# Mutating a minibinder against a Bacillota N-acetyltransferase domain-containing protein

The target is an N-acetyltransferase domain-containing protein from Bacillota.

Target sequence: MIELRKITGDNIDEVIALEVGENQKDFIETTNLRSFADAHMLNADGIPATPLAIYADEVAVGFLMYIYDTLDHESFENEVFYGKKSYFIWHIMIDKSHQGKGYGKLAFEKMLMDIENMPYGEAEYVTLFYHTSNVKAKTLYVSFGFVDTGIIQDNSMLAIKKLDGKITESIVE

Starting binder: SYSDFYRHKVLVRFYRKNGLTMGDLERLEELLDSEGIAIFVALVLALAEAEPGRTFAEIYREKFARVERAAAQ

Computed backbone of the complex, before any changes:
Amino acid sequence: MIELRKITGDNIDEVIALEVGENQKDFIETTNLRSFADAHMLNADGIPATPLAIYADEVAVGFLMYIYDTLDHESFENEVFYGKKSYFIWHIMIDKSHQGKGYGKLAFEKMLMDIENMPYGEAEYVTLFYHTSNVKAKTLYVSFGFVDTGIIQDNSMLAIKKLDGKITESIVE
Amino acid sequence: SYSDFYRHKVLVRFYRKNGLTMGDLERLEELLDSEGIAIFVALVLALAEAEPGRTFAEIYREKFARVERAAAQ
Repeated sequence: MIELRKITGDNIDEVIALEVGENQKDFIETTNLRSFADAHMLNADGIPATPLAIYADEVAVGFLMYIYDTLDHESFENEVFYGKKSYFIWHIMIDKSHQGKGYGKLAFEKMLMDIENMPYGEAEYVTLFYHTSNVKAKTLYVSFGFVDTGIIQDNSMLAIKKLDGKITESIVE
Repeated sequence: SYSDFYRHKVLVRFYRKNGLTMGDLERLEELLDSEGIAIFVALVLALAEAEPGRTFAEIYREKFARVERAAAQ
């Protein structure tokens, strides 16, 4: 029942209106509108960005976005993954009125299935940041094989998953 | 968040590639928050795509002047 759909003129107003709960805004610092605008700039700059609406049946319940780029920020320069290609999970959310139904887990699973097909090219990793206080997010990402790198930016932990299905011991803390 | 961190890196590169300077970004940052900046850049991109005879920088500066005038009122 969970599907990932393109954002078009028909559904964009509904998708950008979706919001997390007020207590979650400390963990999630971007909005769907901001992320969608960022996708336009990223694609124009040659960085493939895929924003999608999450549907439960015929209802838009969330948003997700991933990009394809190189792990070349200076804070990574001493890491084994430095300079490698990654699908980076930019943003994922379920609207506050639709949470607690397992939609986030199902949407994340479908997003990883898309990424594992390497739609923009080969990559060694899937990467994301999650706020260090967000225990539920950490639990979810660990269940999908992500491991914490120990790199923290603005109270968010970089977590990484190898796309060949193996977690390298050098990444595990 | 990492999105803000990554966005700044990409914005700097994007500005330089399109004939804009860090001063242009700084002036925009004085008037708009990060969401407003993202929307502004996306709008200018959409206009540049619709008007292939004009550069991104030309449209950017035209639209920035409108934002600046509105803020002065």

Every structure and outcome here comes from computational prediction, and none has been measured.

1. Which way does predicted affinity for the target move with R7E? Result: Sharply downward. Arg7, on the binder's first helix, forms a salt bridge with target Asp38 and lies against target Arg34 despite their shared positive charge. With glutamate, the binder cannot be placed reliably on the target. Reversing the charge probably turns the attraction to Asp38 into repulsion. The starting design remains the incumbent, the best so far.

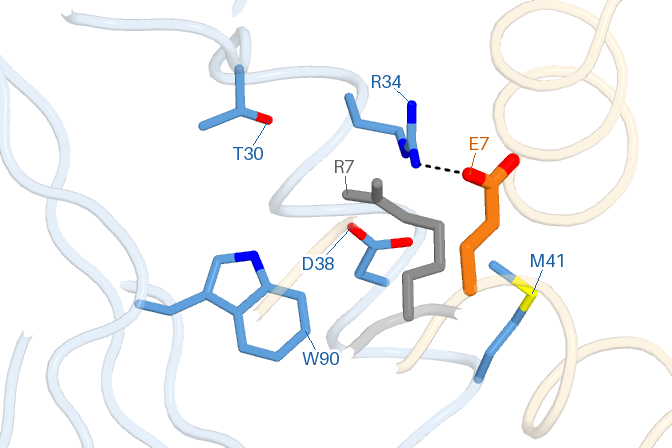
R7E near target Arg34 and Asp38, with the old side chain gray, the new one orange and target residues blue. In every panel, a dashed line is a polar contact in that particular model; the description keeps to bonds found in a majority of the models.

2. For the A42I variant, what is the direction of any change in predicted binding? Result: Downward; binding deteriorates. Ala42, on the binder's third helix, sits against target Ala37 and His40. The variant has no convincing docked arrangement, so its contacts are unknown. Isoleucine branches right next to the backbone, which may be awkward where two helices meet closely. Alanine stays.

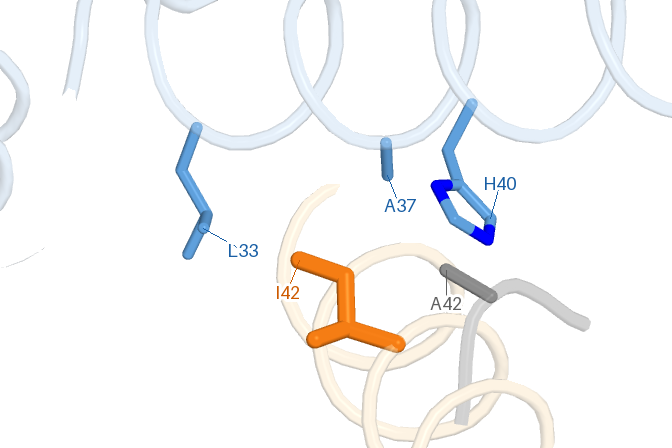
A42I beside target Leu33, Ala37 and His40.

3. What verdict do the predictions give A42Q? Result: Unfavourable; modelled binding falls a long way. Once again, replacing the alanine that meets target Ala37 and His40 leaves the binder's position uncertain. Glutamine may bring a polar amide into a spot that offers it no good hydrogen-bond partner. The incumbent is unchanged.

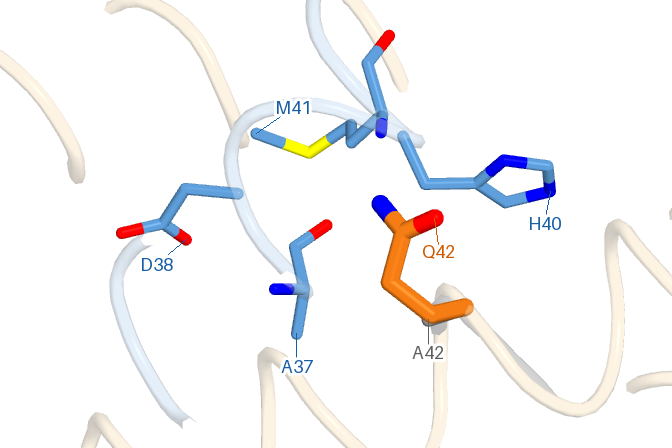
A42Q laid onto the earlier design's pose, near target Ala37, His40 and Met41.

4. Is A46M predicted to bind better or worse than the incumbent? Result: Better. Ala46, one turn farther along the binder's third helix, only grazes target His40, whereas the longer, flexible methionine settles against it. Elsewhere, binder Tyr2 gains contacts with target His73 and Phe76. The added packing plausibly accounts for the improvement, and A46M is carried forward.

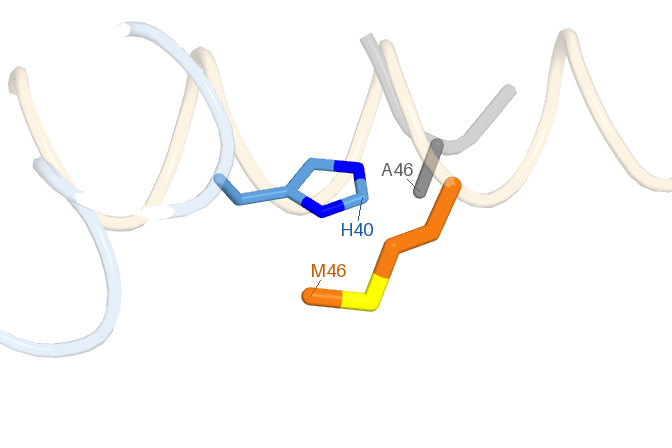
A46M next to target His40.

5. Would dropping S3M from the panel mean missing a better predicted binder? Result: Yes, keep it; computed binding is far better. Ser3, in the binder's first helix, touches target Trp90. Methionine keeps that contact and also reaches target Glu29 and Thr30, probably filling space that serine leaves open. Binder Tyr2 gains a backbone hydrogen bond to target Gln153, and binder Arg7 a hydrogen bond to target Thr30. Salt bridges from binder Asp4 to target Arg34 and from binder Lys9 to target Asp72 disappear, apparently an affordable loss. S3M joins the incumbent.

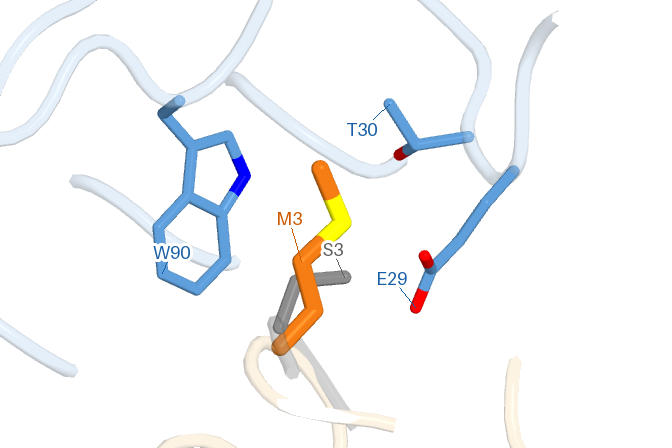
S3M among target Glu29, Thr30 and Trp90.

6. Where does predicted affinity go with Y2S? Result: Steeply downward. Binder Tyr2 nestles among the rings of target His73, Phe76, Phe88 and Phe129. Serine keeps only Phe129 from that group, while touching target Gln153 and hydrogen bonding to target Glu29. Binder Met3 and Tyr6 also lose some packing. The new polar bonds seem a poor substitute for an aromatic ring in aromatic surroundings, and Tyr2 stays.

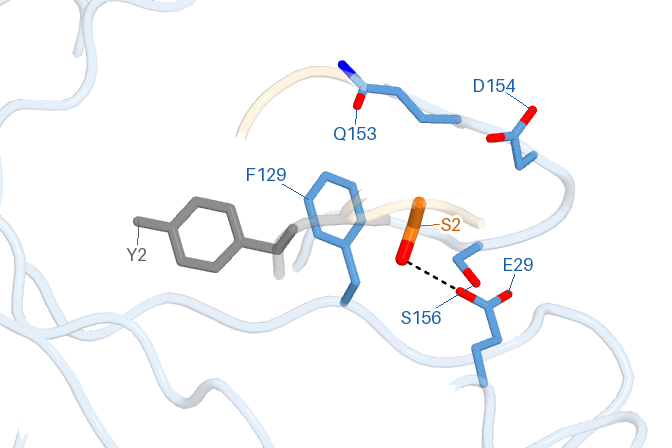
Y2S with the old binder laid onto the new pose, near target Glu29, Phe129 and Gln153.

7. In which direction, if any, does A38S shift modelled binding? Result: Downward, by a wide margin. Ala38, on the binder's third helix, rests against target Arg34. With serine, no dependable complex emerges. The added hydroxyl may be costly to bury, and serine is also less inclined to form a helix. The mutation is set aside.

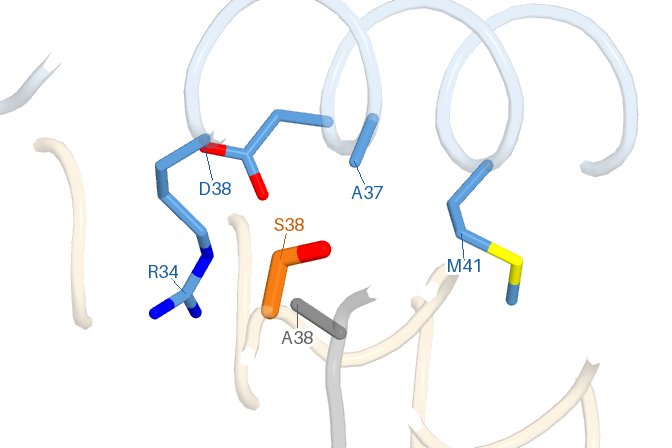
A38S near target Arg34, Ala37, Asp38 and Met41.

8. What is the computed verdict on Y2Q? Result: Strongly unfavourable; predicted binding goes down. Glutamine touches the same target rings as binder Tyr2 and preserves the backbone hydrogen bond to target Gln153, so the local contacts alone do not explain the fall. An amide probably suits those rings less well than tyrosine's broad, flat face. Farther off, binder Arg13, Lys17 and Leu45 lose contacts, though binder Phe14 picks up target Ala44. The incumbent holds.

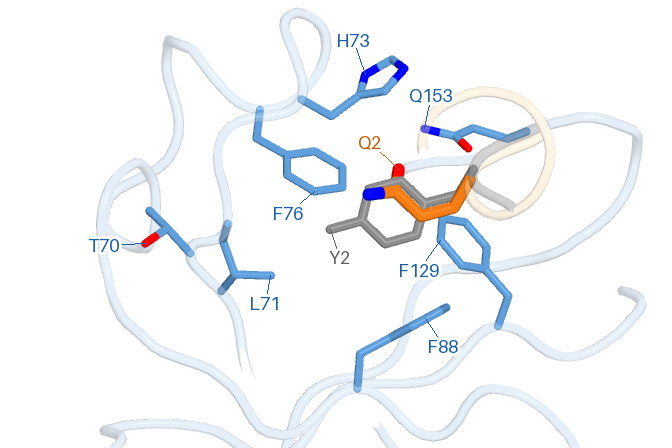
Y2Q among target His73, Phe76, Phe88, Phe129 and Gln153.

9. Does Y6L leave predicted binding better or worse than the incumbent's? Result: Neither; the two look about equal. Tyr6, on the binder's first helix, contacts target Leu42, Ile47, Ile67, Asp69 and Trp90, and hydrogen bonds to Asp69. Leucine retains only Trp90, which binder Arg7 now touches too. The contacts do not explain why losing so much costs so little. With nothing gained, Tyr6 stays.

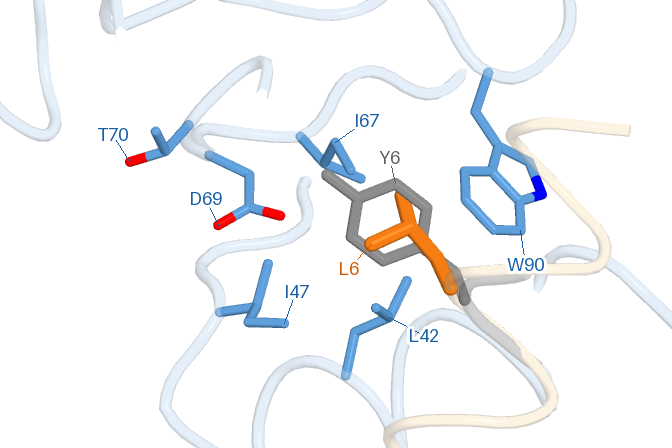
Y6L near target Leu42, Ile47, Ile67, Asp69 and Trp90.

10. If S1H were left out, would a better predicted binder be overlooked? Result: No, drop it; modelled binding declines severely. Ser1, at the binder's N-terminus, hydrogen bonds to target Glu29 and, through its backbone, to target Asp154. Histidine keeps both bonds and adds packing against both residues, so the contacts offer no clear reason for the decline. Serine is retained.

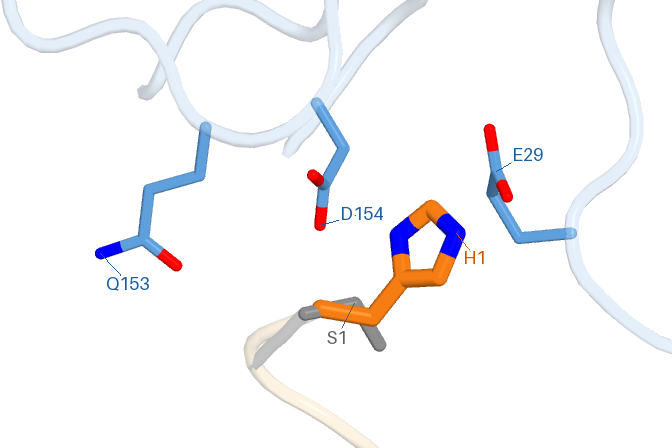
S1H beside target Glu29, Gln153 and Asp154.

11. Which direction does expected affinity take with F14I? Result: Upward. In the incumbent, Phe14 on the binder's first helix has no consistent partner on the target. Isoleucine fits against target Met41, which binder Val10, Val41 and Leu45 also contact. The more compact hydrophobic side chain appears to match this patch better than the ring does. F14I is carried forward.

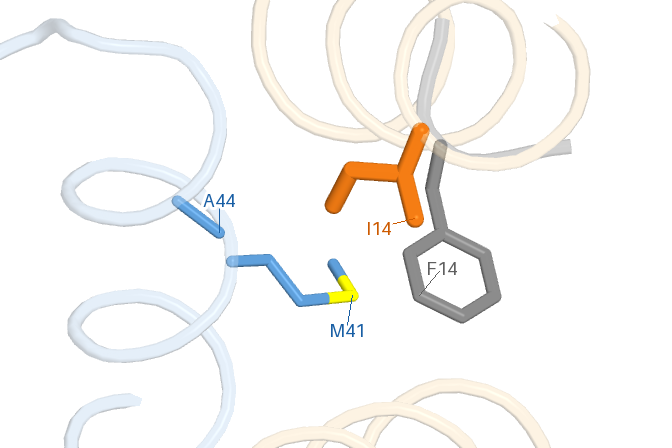
F14I next to target Met41 and Ala44.

12. For the Y6K variant, which way does computed binding change, if at all? Result: No directional change. Lysine gives up binder Tyr6's contacts with target Leu42, Ile47 and Ile67 but still lies against target Asp69 and Trp90. It forms salt bridges with target Asp69 and Asp72 and a hydrogen bond to the backbone of target Thr70. Charge pairing may offset the lost packing, although the leucine result suggests this position is simply tolerant. The incumbent keeps tyrosine.

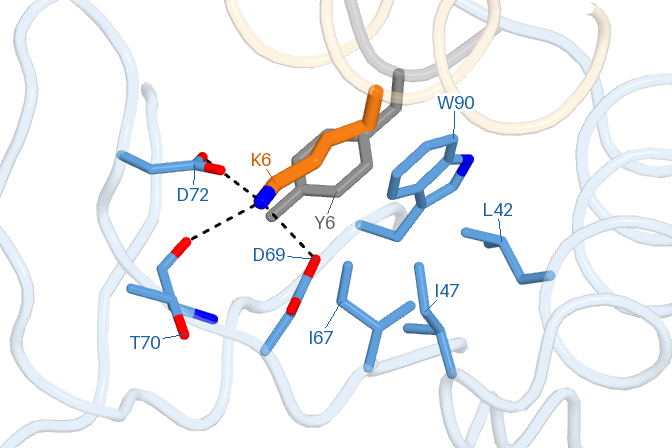
Y6K near target Asp69, Thr70, Asp72 and Trp90.

13. How should K17T be judged for predicted binding? Result: Neutral; binding is about flat. Lys17, on the binder's first helix, donates a hydrogen bond to the backbone of target Ala44. The shorter threonine makes no lasting contact with the target, which suggests that this bond contributes little. The mutation is not adopted.

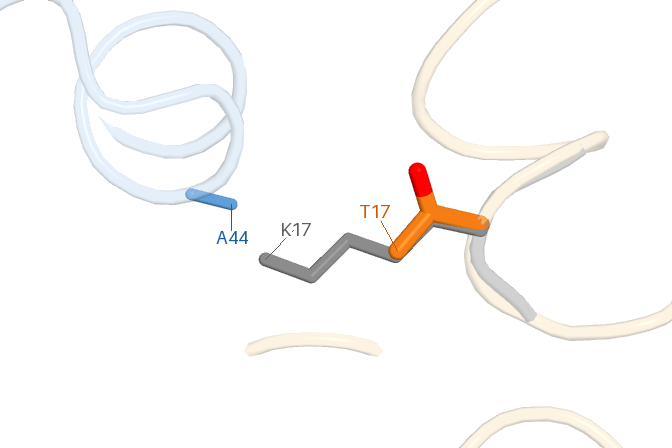
K17T beside target Ala44.

14. With F14I now in place, is A38S expected to bind better or worse than the incumbent? Result: Far worse. Binder Ala38 still leans on target Arg34, and serine again leaves the binder without a trustworthy placement. The repeat supports the idea that this spot tolerates a hydroxyl poorly. Ala38 remains.

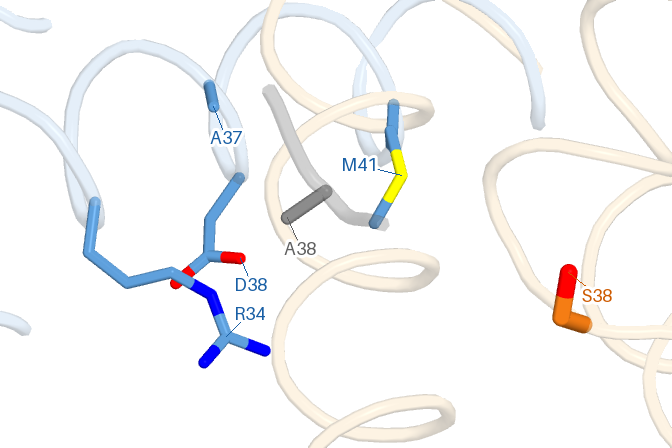
A38S laid onto the earlier design's pose, near target Arg34, Ala37, Asp38 and Met41.

15. Would skipping A42M mean missing a better predicted binder? Result: No; modelled binding is about the same. Binder Ala42 now touches only target Ala37, while methionine also reaches target Phe36 and His40, without clear benefit. Size alone therefore seems unlikely to explain the isoleucine and glutamine results. Being both unbranched and nonpolar may let methionine fit, though the surrounding design has also changed since those variants. Alanine stays.

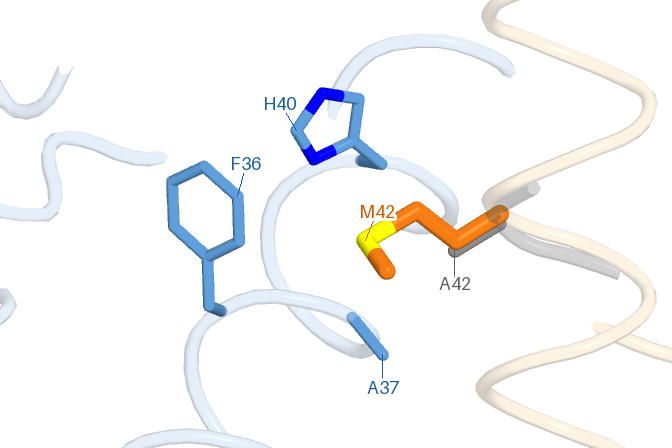
A42M beside target Phe36, Ala37 and His40.

16. Which way does M3K move predicted affinity? Result: Nowhere; it stays roughly put. Lysine loses binder Met3's contact with target Thr30 but still runs along target Glu29 and Trp90, adding a salt bridge to the former and a hydrogen bond to the latter's backbone. Both side chains are long and flexible, so reach may be what serine lacks here. Met3 is retained.

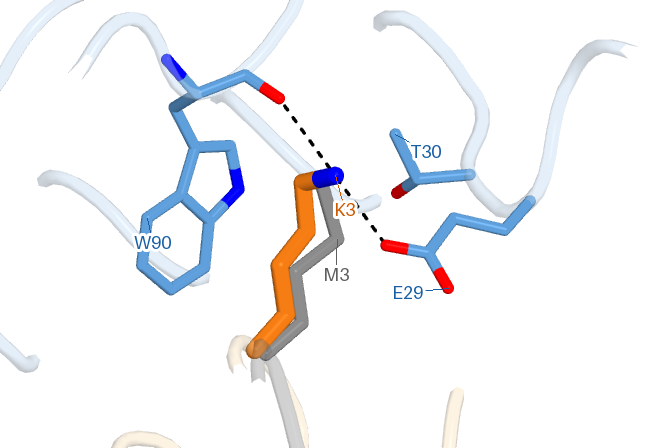
M3K among target Glu29, Thr30 and Trp90.

The best design overall carries S3M, F14I and A46M. It is predicted to bind far better than the starting design, and its interface is modelled with confidence.

Final binder: SYMDFYRHKVLVRIYRKNGLTMGDLERLEELLDSEGIAIFVALVLMLAEAEPGRTFAEIYREKFARVERAAAQ

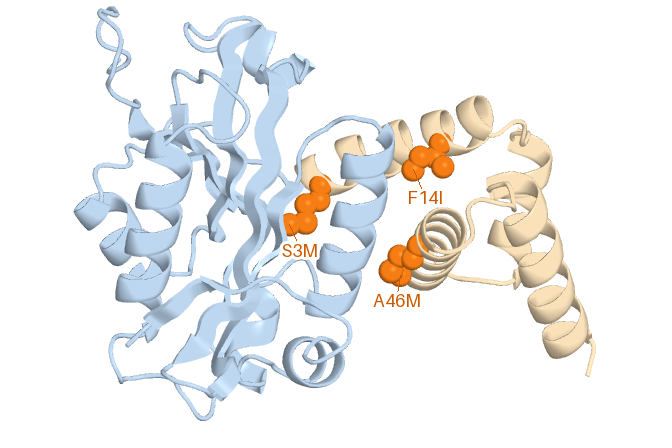
The whole final complex, with the target pale blue, the binder pale orange and the side chains that differ from the start as orange spheres.

The predictions favour a binder that engages this target through its first and third helices. On the first, they favour an aromatic Tyr2 among target His73, Phe76, Phe88 and Phe129, and a positive Arg7 opposite target Asp38. Binder position 3 does best with a long side chain, methionine or lysine, along target Glu29 and Trp90, and position 14 with a compact hydrophobic isoleucine against target Met41. On the third helix, they favour a small, nonpolar Ala38 against target Arg34, alanine or methionine at 42 against target Ala37, and a methionine at 46 to reach target His40.

Binder positions 6 and 17 look more forgiving, accepting the replacements tried with little predicted change. The things to avoid in the binder are histidine at 1, serine or glutamine in place of the ring at 2, a negative charge at 7, a hydroxyl at 38, and branched isoleucine or polar glutamine at 42.